Designing a minibinder against a Marinilabiliaceae response regulator

The target is a response regulator from Marinilabiliaceae, or possibly a single domain of one.

Target sequence: MTVHIISEDQVFITIIHRLLINRFGKVKYTKSRSFNEVKLMSENSVYDVILLDKFIAGTAPFELLSFLRNKKNILTPIFYFTINELDEVRALEVGANKVIIKPFVPSDLMDEVQLLNSNA

The binder is a helical miniprotein of 69 residues, which starts out as: SLLEQYRRAENPEVRVYLFMREIADRPIAGTISRADFERGWELGERFLDGDPSITREDFEEVLDEILAQ

The two are predicted to dock like this:
Amino acid sequence: MTVHIISEDQVFITIIHRLLINRFGKVKYTKSRSFNEVKLMSENSVYDVILLDKFIAGTAPFELLSFLRNKKNILTPIFYFTINELDEVRALEVGANKVIIKPFVPSDLMDEVQLLNSNA
Amino acid sequence: SLLEQYRRAENPEVRVYLFMREIADRPIAGTISRADFERGWELGERFLDGDPSITREDFEEVLDEILAQ
Repeated sequence: MTVHIISEDQVFITIIHRLLINRFGKVKYTKSRSFNEVKLMSENSVYDVILLDKFIAGTAPFELLSFLRNKKNILTPIFYFTINELDEVRALEVGANKVIIKPFVPSDLMDEVQLLNSNA
Repeated sequence: SLLEQYRRAENPEVRVYLFMREIADRPIAGTISRADFERGWELGERFLDGDPSITREDFEEVLDEILAQ
């Protein structure tokens, strides 16, 4: 399984990475901590899922999500993480496949990621 | 607050996530000893790894020590 984690939150990244390893074993992941890092990524990189945290410094709301969907036309499933449940409708409209409200249930999140593999 | 959310959370996995969030910024702010941070973080990691011996009381003991400072 190959995962792209986009977040400035090292605690989030650490916990997610541990959860992924515990559920799936072999996990390759890339982390991007800024919009510039996302822009510099190779377009040849292929991921099973993108885990996108809302809060990236210097970005407008949903800007990074729109960049991935509308500028880069990436078809990879995107899970969008936010503390604000009011974001859910707008994030889905912009292109998220799932919106995860923090705090989340770790096992439920891993079940959702596993369903992506089942449907592939 | 994260501490209030932690205490209200009924799901054990959510509580552990919130506990780890609560202690994560305390070393920089100087509001936790290194020993208490390492103990609390390890409890969180062991719980998330599926260690059945980790209980809610283990987290409360660390939290009590942190708040007594």

The site on the target combines the helical residues Val11, Phe12, Thr14, Ile15, Arg18, Leu19, Asn22, Pro106 and Ser107 with the loop residues Asp9, Pro103, Phe104 and Val105. All structures and outcomes here are computed, and none has been confirmed by experiment. Each mutant is made from the best design so far, the incumbent, and compared with it. The first incumbent is the starting design, which cannot be placed on the target with confidence.

Would you expect L48K, in the binder's third helix, to help it engage the target? No, it is predicted to hinder engagement. The swap trades a hydrophobic side chain for a charged one, but neither design has a reliable pose, so contacts cannot explain the loss. Leu48 stays.

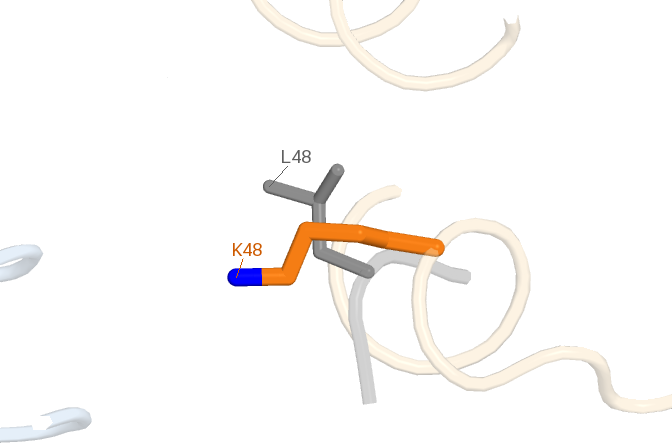
L48K, with the old binder laid onto the new pose and no target residue near enough to draw; close-ups show the old side chain in gray, the new in orange and target residues in blue. These views use one predicted model apiece and draw its polar contacts as dashes; the discussion ignores those that don't recur across predictions.

Would you agree that Q5A, in the first helix, makes a better binder? No, the two are predicted to be about equal. Trimming glutamine to a methyl group leaves the binder's placement as uncertain as before, and the swap is not kept.

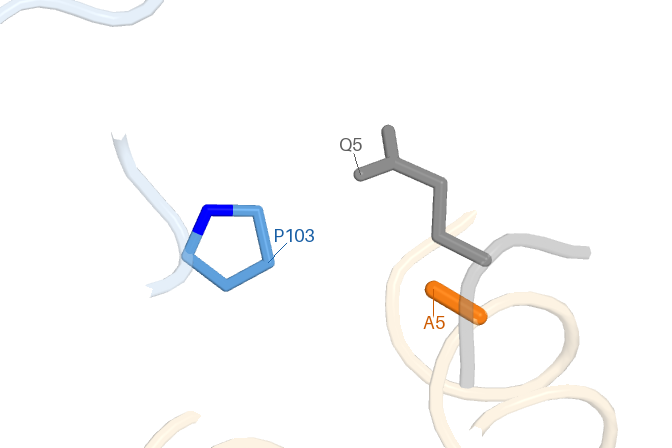
Q5A, shown with the target's Pro103.

Does the Y17N mutant bind less well than the incumbent? Yes, less well, according to the prediction. A large aromatic ring in the second helix gives way to a small polar amide. That may remove useful packing surface, though there is no trustworthy pose to confirm it. Tyr17 remains.

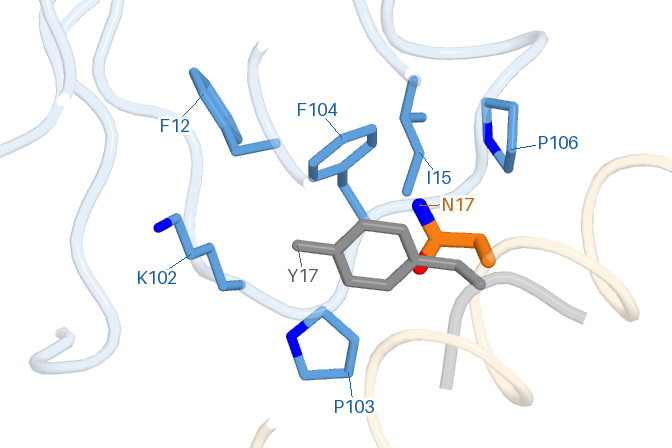
Y17N, with target residues including Phe12, Ile15, Pro103 and Phe104.

Would E13D, also in the second helix, hurt the binder's grip? Yes, it is expected to weaken binding. Aspartate keeps the charge but has a shorter reach and is less at home in a helix. Either could matter, but both designs lack a dependable pose. Glu13 is retained.

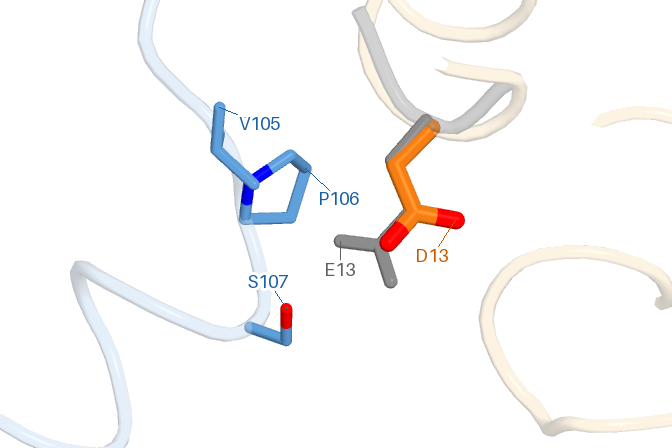
E13D, beside the target's Val105, Pro106 and Ser107.

Suppose N11H were present, in the loop before the second helix. Would the binder become poorer? No, it is predicted to become better. A confident pose now emerges, with His11 resting against the target's Val105. The flat ring plausibly covers this nonpolar side chain better than asparagine can. This mutant becomes the incumbent.

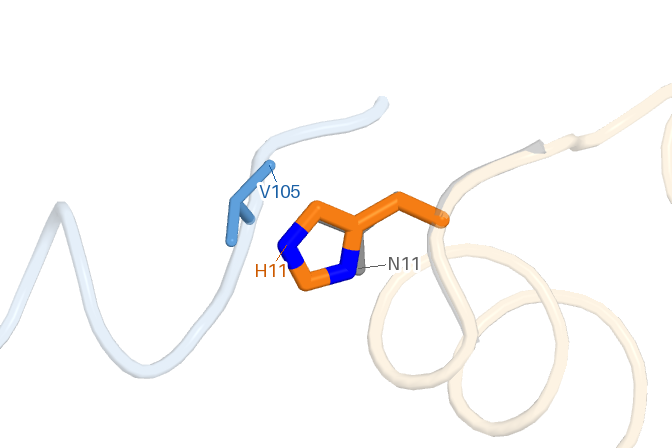
N11H, next to the target's Val105.

Should R21K, in the second helix, help the binder engage the target? No, predicted engagement is about the same. Arg21 forms a salt bridge with the target's Asp9 and lies against its Val11, and lysine does both as well. A positive charge on a long aliphatic stem seems to be enough. The incumbent keeps arginine.

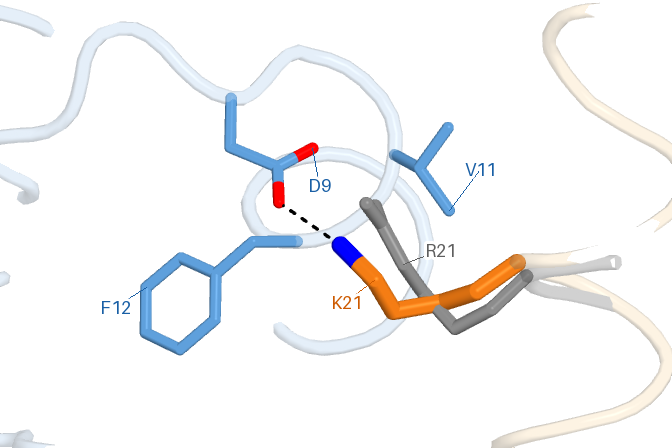
R21K, with the target's Asp9, Val11 and Phe12.

Is it fair to call the L48H mutant a better binder than the incumbent? No, it is predicted to bind far worse. Leu48 sits against the target's Leu19, and with histidine the pose is no longer dependable. Together with the earlier lysine result, this suggests that a polar side chain suits this hydrophobic spot poorly. Leu48 stays.

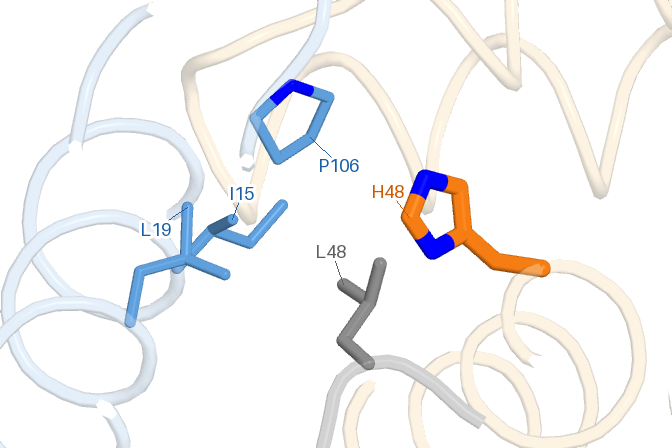
L48H laid onto the earlier design's pose, near the target's Ile15, Leu19 and Pro106.

Does the E13F mutant bind the target less well? Yes, its computed binding is weaker. Glu13 lies along the target's Val105, Pro106 and Ser107, and hydrogen-bonds to both the backbone and the side chain of that serine. Phenylalanine cannot make those bonds, which may be why the pose becomes uncertain. The swap is dropped.

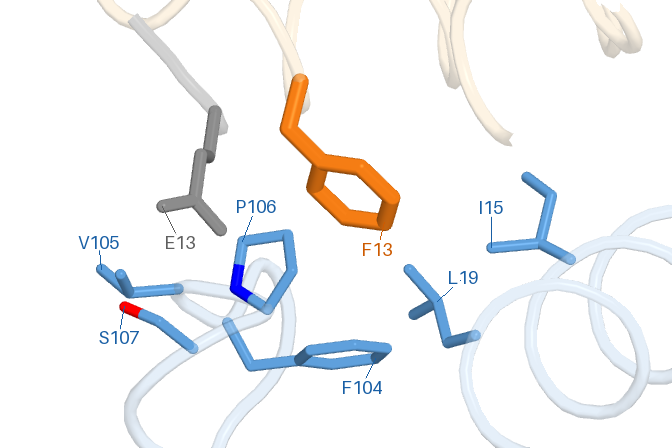
E13F, with target residues including Val105, Pro106 and Ser107.

Would E13M loosen the binder's hold? Yes, the predicted hold is weaker, and the placement is again unreliable. Methionine is flexible and close to glutamate in length, but has no carboxylate to offer the target's Ser107. Filling the space is apparently not enough, and Glu13 remains.

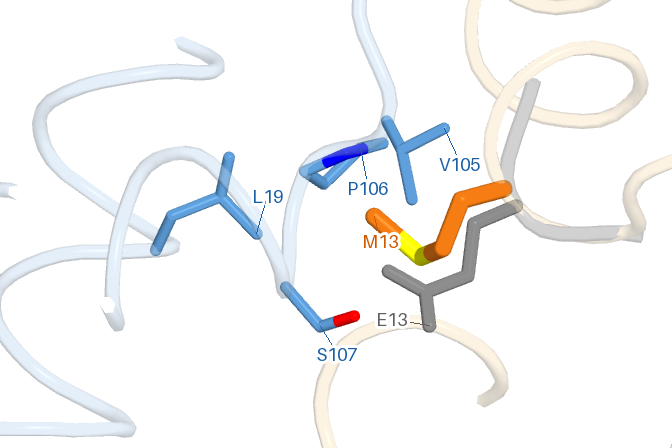
E13M laid onto the earlier design's pose, with the target's Leu19, Val105, Pro106 and Ser107.

Suppose the second helix carried V14M. Would that make a poorer binder? Yes, a poorer one is predicted. Val14 nestles against the target's Pro103 and Val105, whereas the mutant has no settled pose. Methionine is also hydrophobic, so its extra length or different shape is the likelier problem. Val14 is kept.

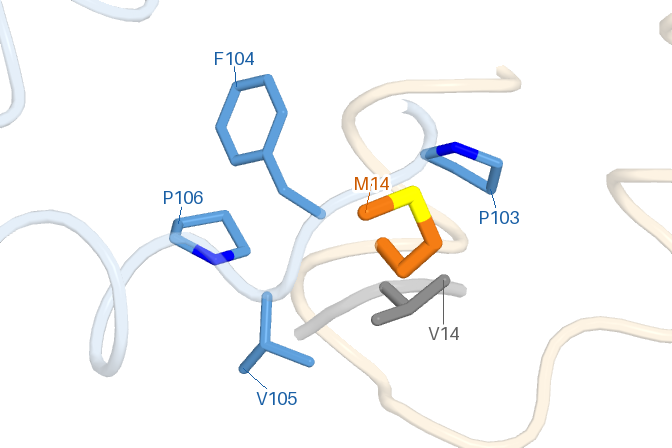
V14M, beside the target's Pro103, Phe104, Val105 and Pro106.

Would you expect E13S to improve engagement? No, it is predicted to hinder it, and confidence in the pose is lost. Serine can form hydrogen bonds, but it is uncharged and probably too short to reach the target's Ser107 as glutamate does. The incumbent stands.

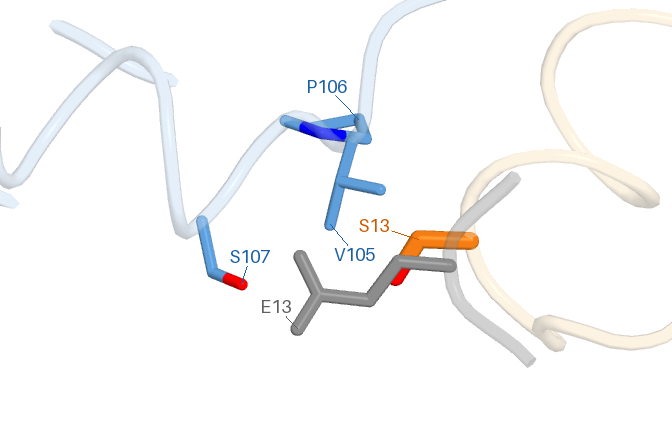
E13S, with the target's Val105, Pro106 and Ser107.

Would you agree that the E13T mutant outdoes the incumbent? No, its modelled binding is far worse, with no reliable placement. Threonine shares serine's short reach, and its branching near the backbone may also strain the helix. Taken with the other swaps here, this suggests that the contact with the target's Ser107 needs both glutamate's length and its carboxylate. Glu13 stays.

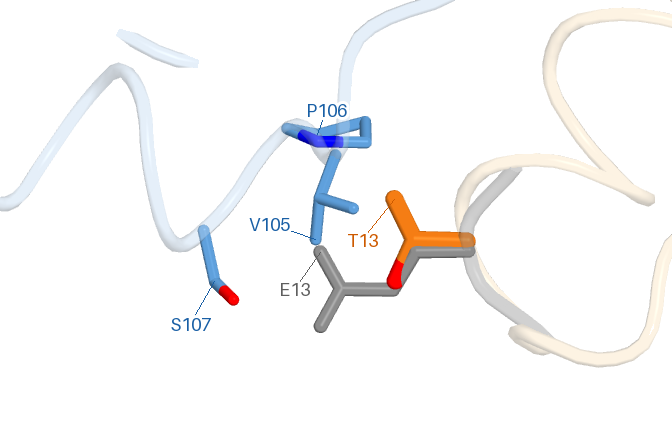
E13T laid onto the earlier design's pose, by the target's Val105, Pro106 and Ser107.

Does A24G, in the second helix, leave the binder holding the target less well? No, it is predicted to bind far better. Ala24 presses against the target's Val11, which glycine only grazes, while the binder's Trp41 gains contact with the target's Ile15. Glycine usually destabilizes a helix, but here removing a methyl group may let the surfaces settle together more closely. This mutant is the new incumbent.

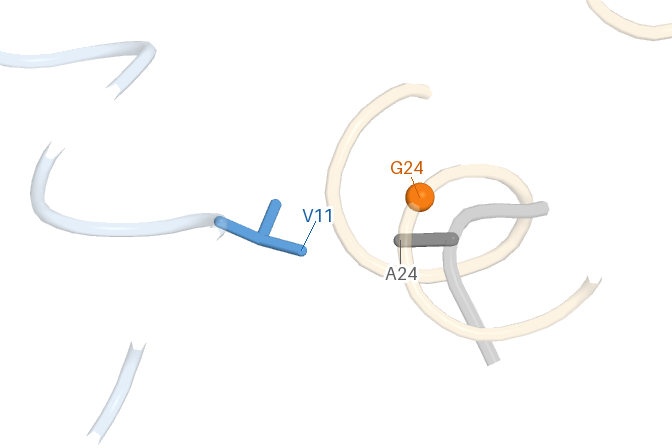
A24G, next to the target's Val11.

Would Q5W and R21M together hurt the binder's grip? Yes, they are predicted to weaken it greatly, and the pose becomes uncertain. In the incumbent, Gln5 just brushes the target's Pro103, while Arg21 pairs with Asp9 and leans on Val11. Methionine cannot form that salt bridge, but the bulky tryptophan could also interfere, so the blame cannot be assigned. Neither swap is kept.

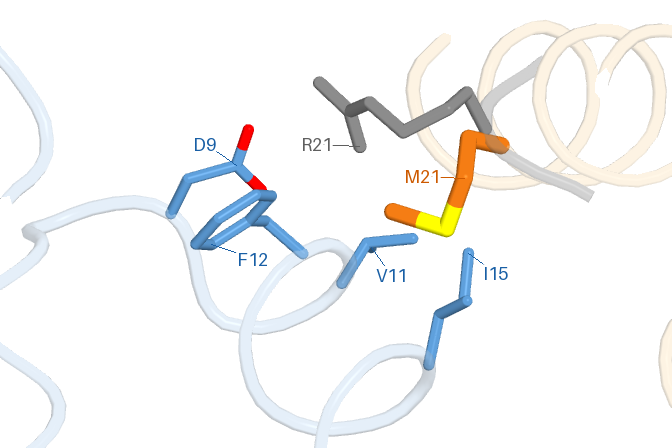
R21M, with the mutant laid onto the earlier design's pose, near the target's Asp9, Val11, Phe12 and Ile15.

Suppose R21K were combined with E65A, in the fourth helix. Would the binder be poorer? No, it is predicted to be better. Lys21 preserves the salt bridge to the target's Asp9 and the contact with Val11, while position 65 has no consistent contact with the target in either form. The contacts do not explain the gain. R21K alone was neutral, but in an earlier incumbent, so neither swap can take sole credit. Both are carried forward.

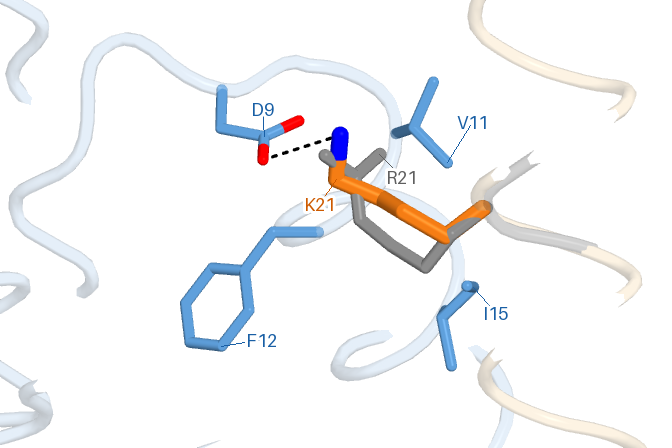
R21K, with the target's Asp9, Val11, Phe12 and Ile15.

Should E57A, in the fourth helix, help the binder engage? No, engagement looks unaffected in the prediction. Neither glutamate nor alanine touches the target consistently, so this charge seems to matter little to the interface. The incumbent is unchanged.

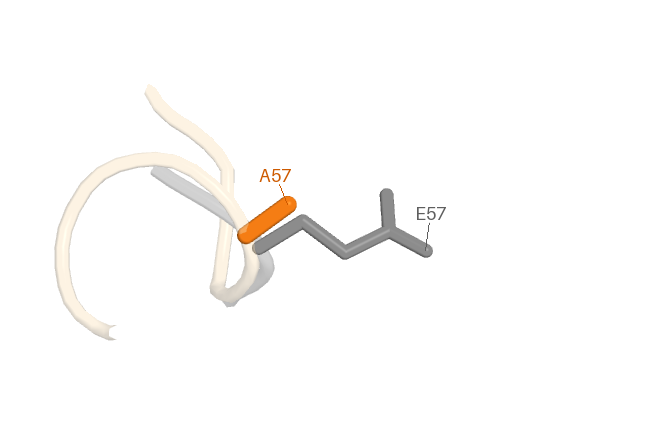
E57A, with no target residue close enough to draw.

Is it fair to say that P52R, in the loop after the third helix, makes a better binder? No, computed binding is about equal. Proline makes no lasting contact with the target, and arginine finds no steady partner there despite its reach and charge. Pro52 stays.

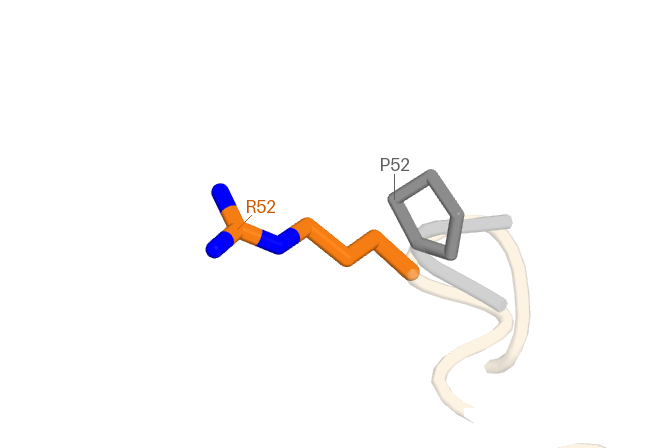
P52R, with no target residue within drawing range.

Does the P27L mutant bind less well than the incumbent? No, it is predicted to bind better. Neither residue at this second-helix position has a stable contact with the target, so contacts offer no explanation. Leucine restores a backbone amide hydrogen and generally favors helices, so it might help by steadying the binder's own shape. The swap joins the incumbent.

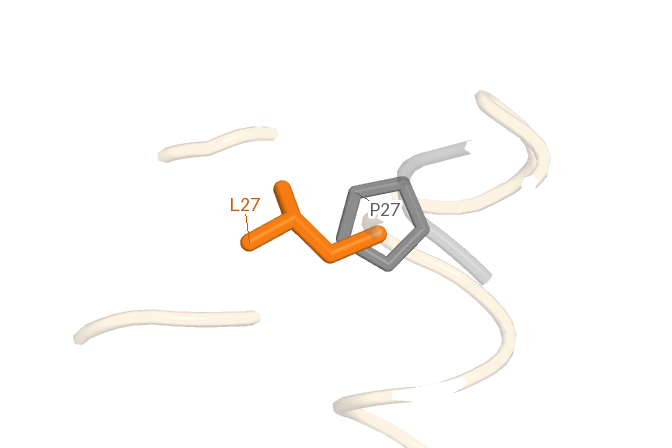
P27L, with no target residue near enough to show.

Would L48W hurt the binder's grip? No, predicted binding holds about steady. Tryptophan keeps leucine's contact with the target's Leu19, extends to Ile15 and Arg18, and brings a backbone hydrogen bond with Asn22. However, the binder's Tyr17 loses contact with the target's Pro103, and its Trp41 with the target's Val11. These gains and losses may cancel out. Leu48 is retained.

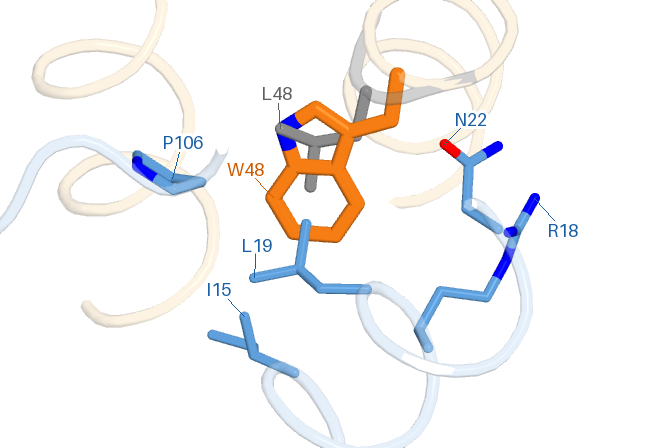
L48W, among the target's Ile15, Arg18, Leu19, Asn22 and Pro106.

The best design overall carries N11H, R21K, A24G, P27L and E65A. It has a confidently modelled interface and is predicted to bind far better than the starting design.

Final sequence: SLLEQYRRAEHPEVRVYLFMKEIGDRLIAGTISRADFERGWELGERFLDGDPSITREDFEEVLDAILAQ

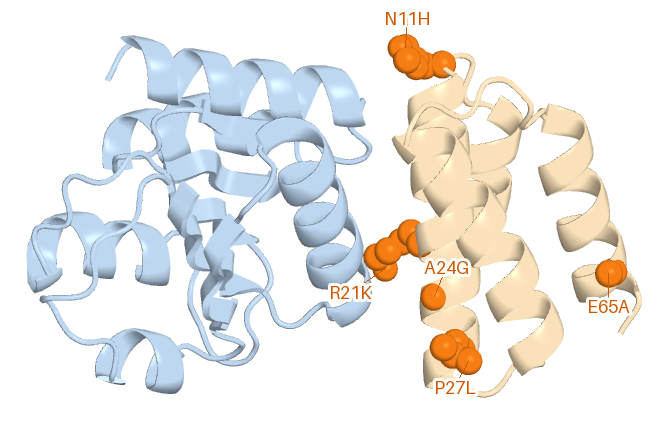
The whole final complex, with the target in pale blue, the binder in pale orange and the side chains that differ from the start as orange spheres.

So what does this target want from a binder? Along the target's stretch from Pro103 to Ser107, the predictions favor close packing anchored by hydrogen bonds. The binder's His11 and compact Val14 meet Val105, Val14 and Leu18 meet Pro103, and aromatic Tyr17 spans Ile15, Pro103 and Phe104. Position 13 calls for glutamate to bond with Ser107, since every replacement tried fares worse.

Near the target's Asp9 and Val11, the predictions favor a long, positive side chain at binder position 21, either lysine or arginine, and glycine at 24. The binder's Asp25 sits close to the like charge of Asp9, a possible liability that remains untested.

Along the target's helix, the binder's Trp41 covers Val11, Thr14 and Ile15, while position 48 needs a large hydrophobic residue against Leu19, with tryptophan offering no advantage over leucine. The binder's Glu45 and Asp49 form salt bridges with the target's Arg18, and Asp49 also hydrogen-bonds to Asn22, though neither acid is tested by a swap. Away from the contact surface, leucine is favored over proline at binder position 27.

The predictions argue against lysine or histidine at 48, methionine at 14, asparagine at 17, the pairing of Trp5 with Met21, and giving up the glutamate at 13.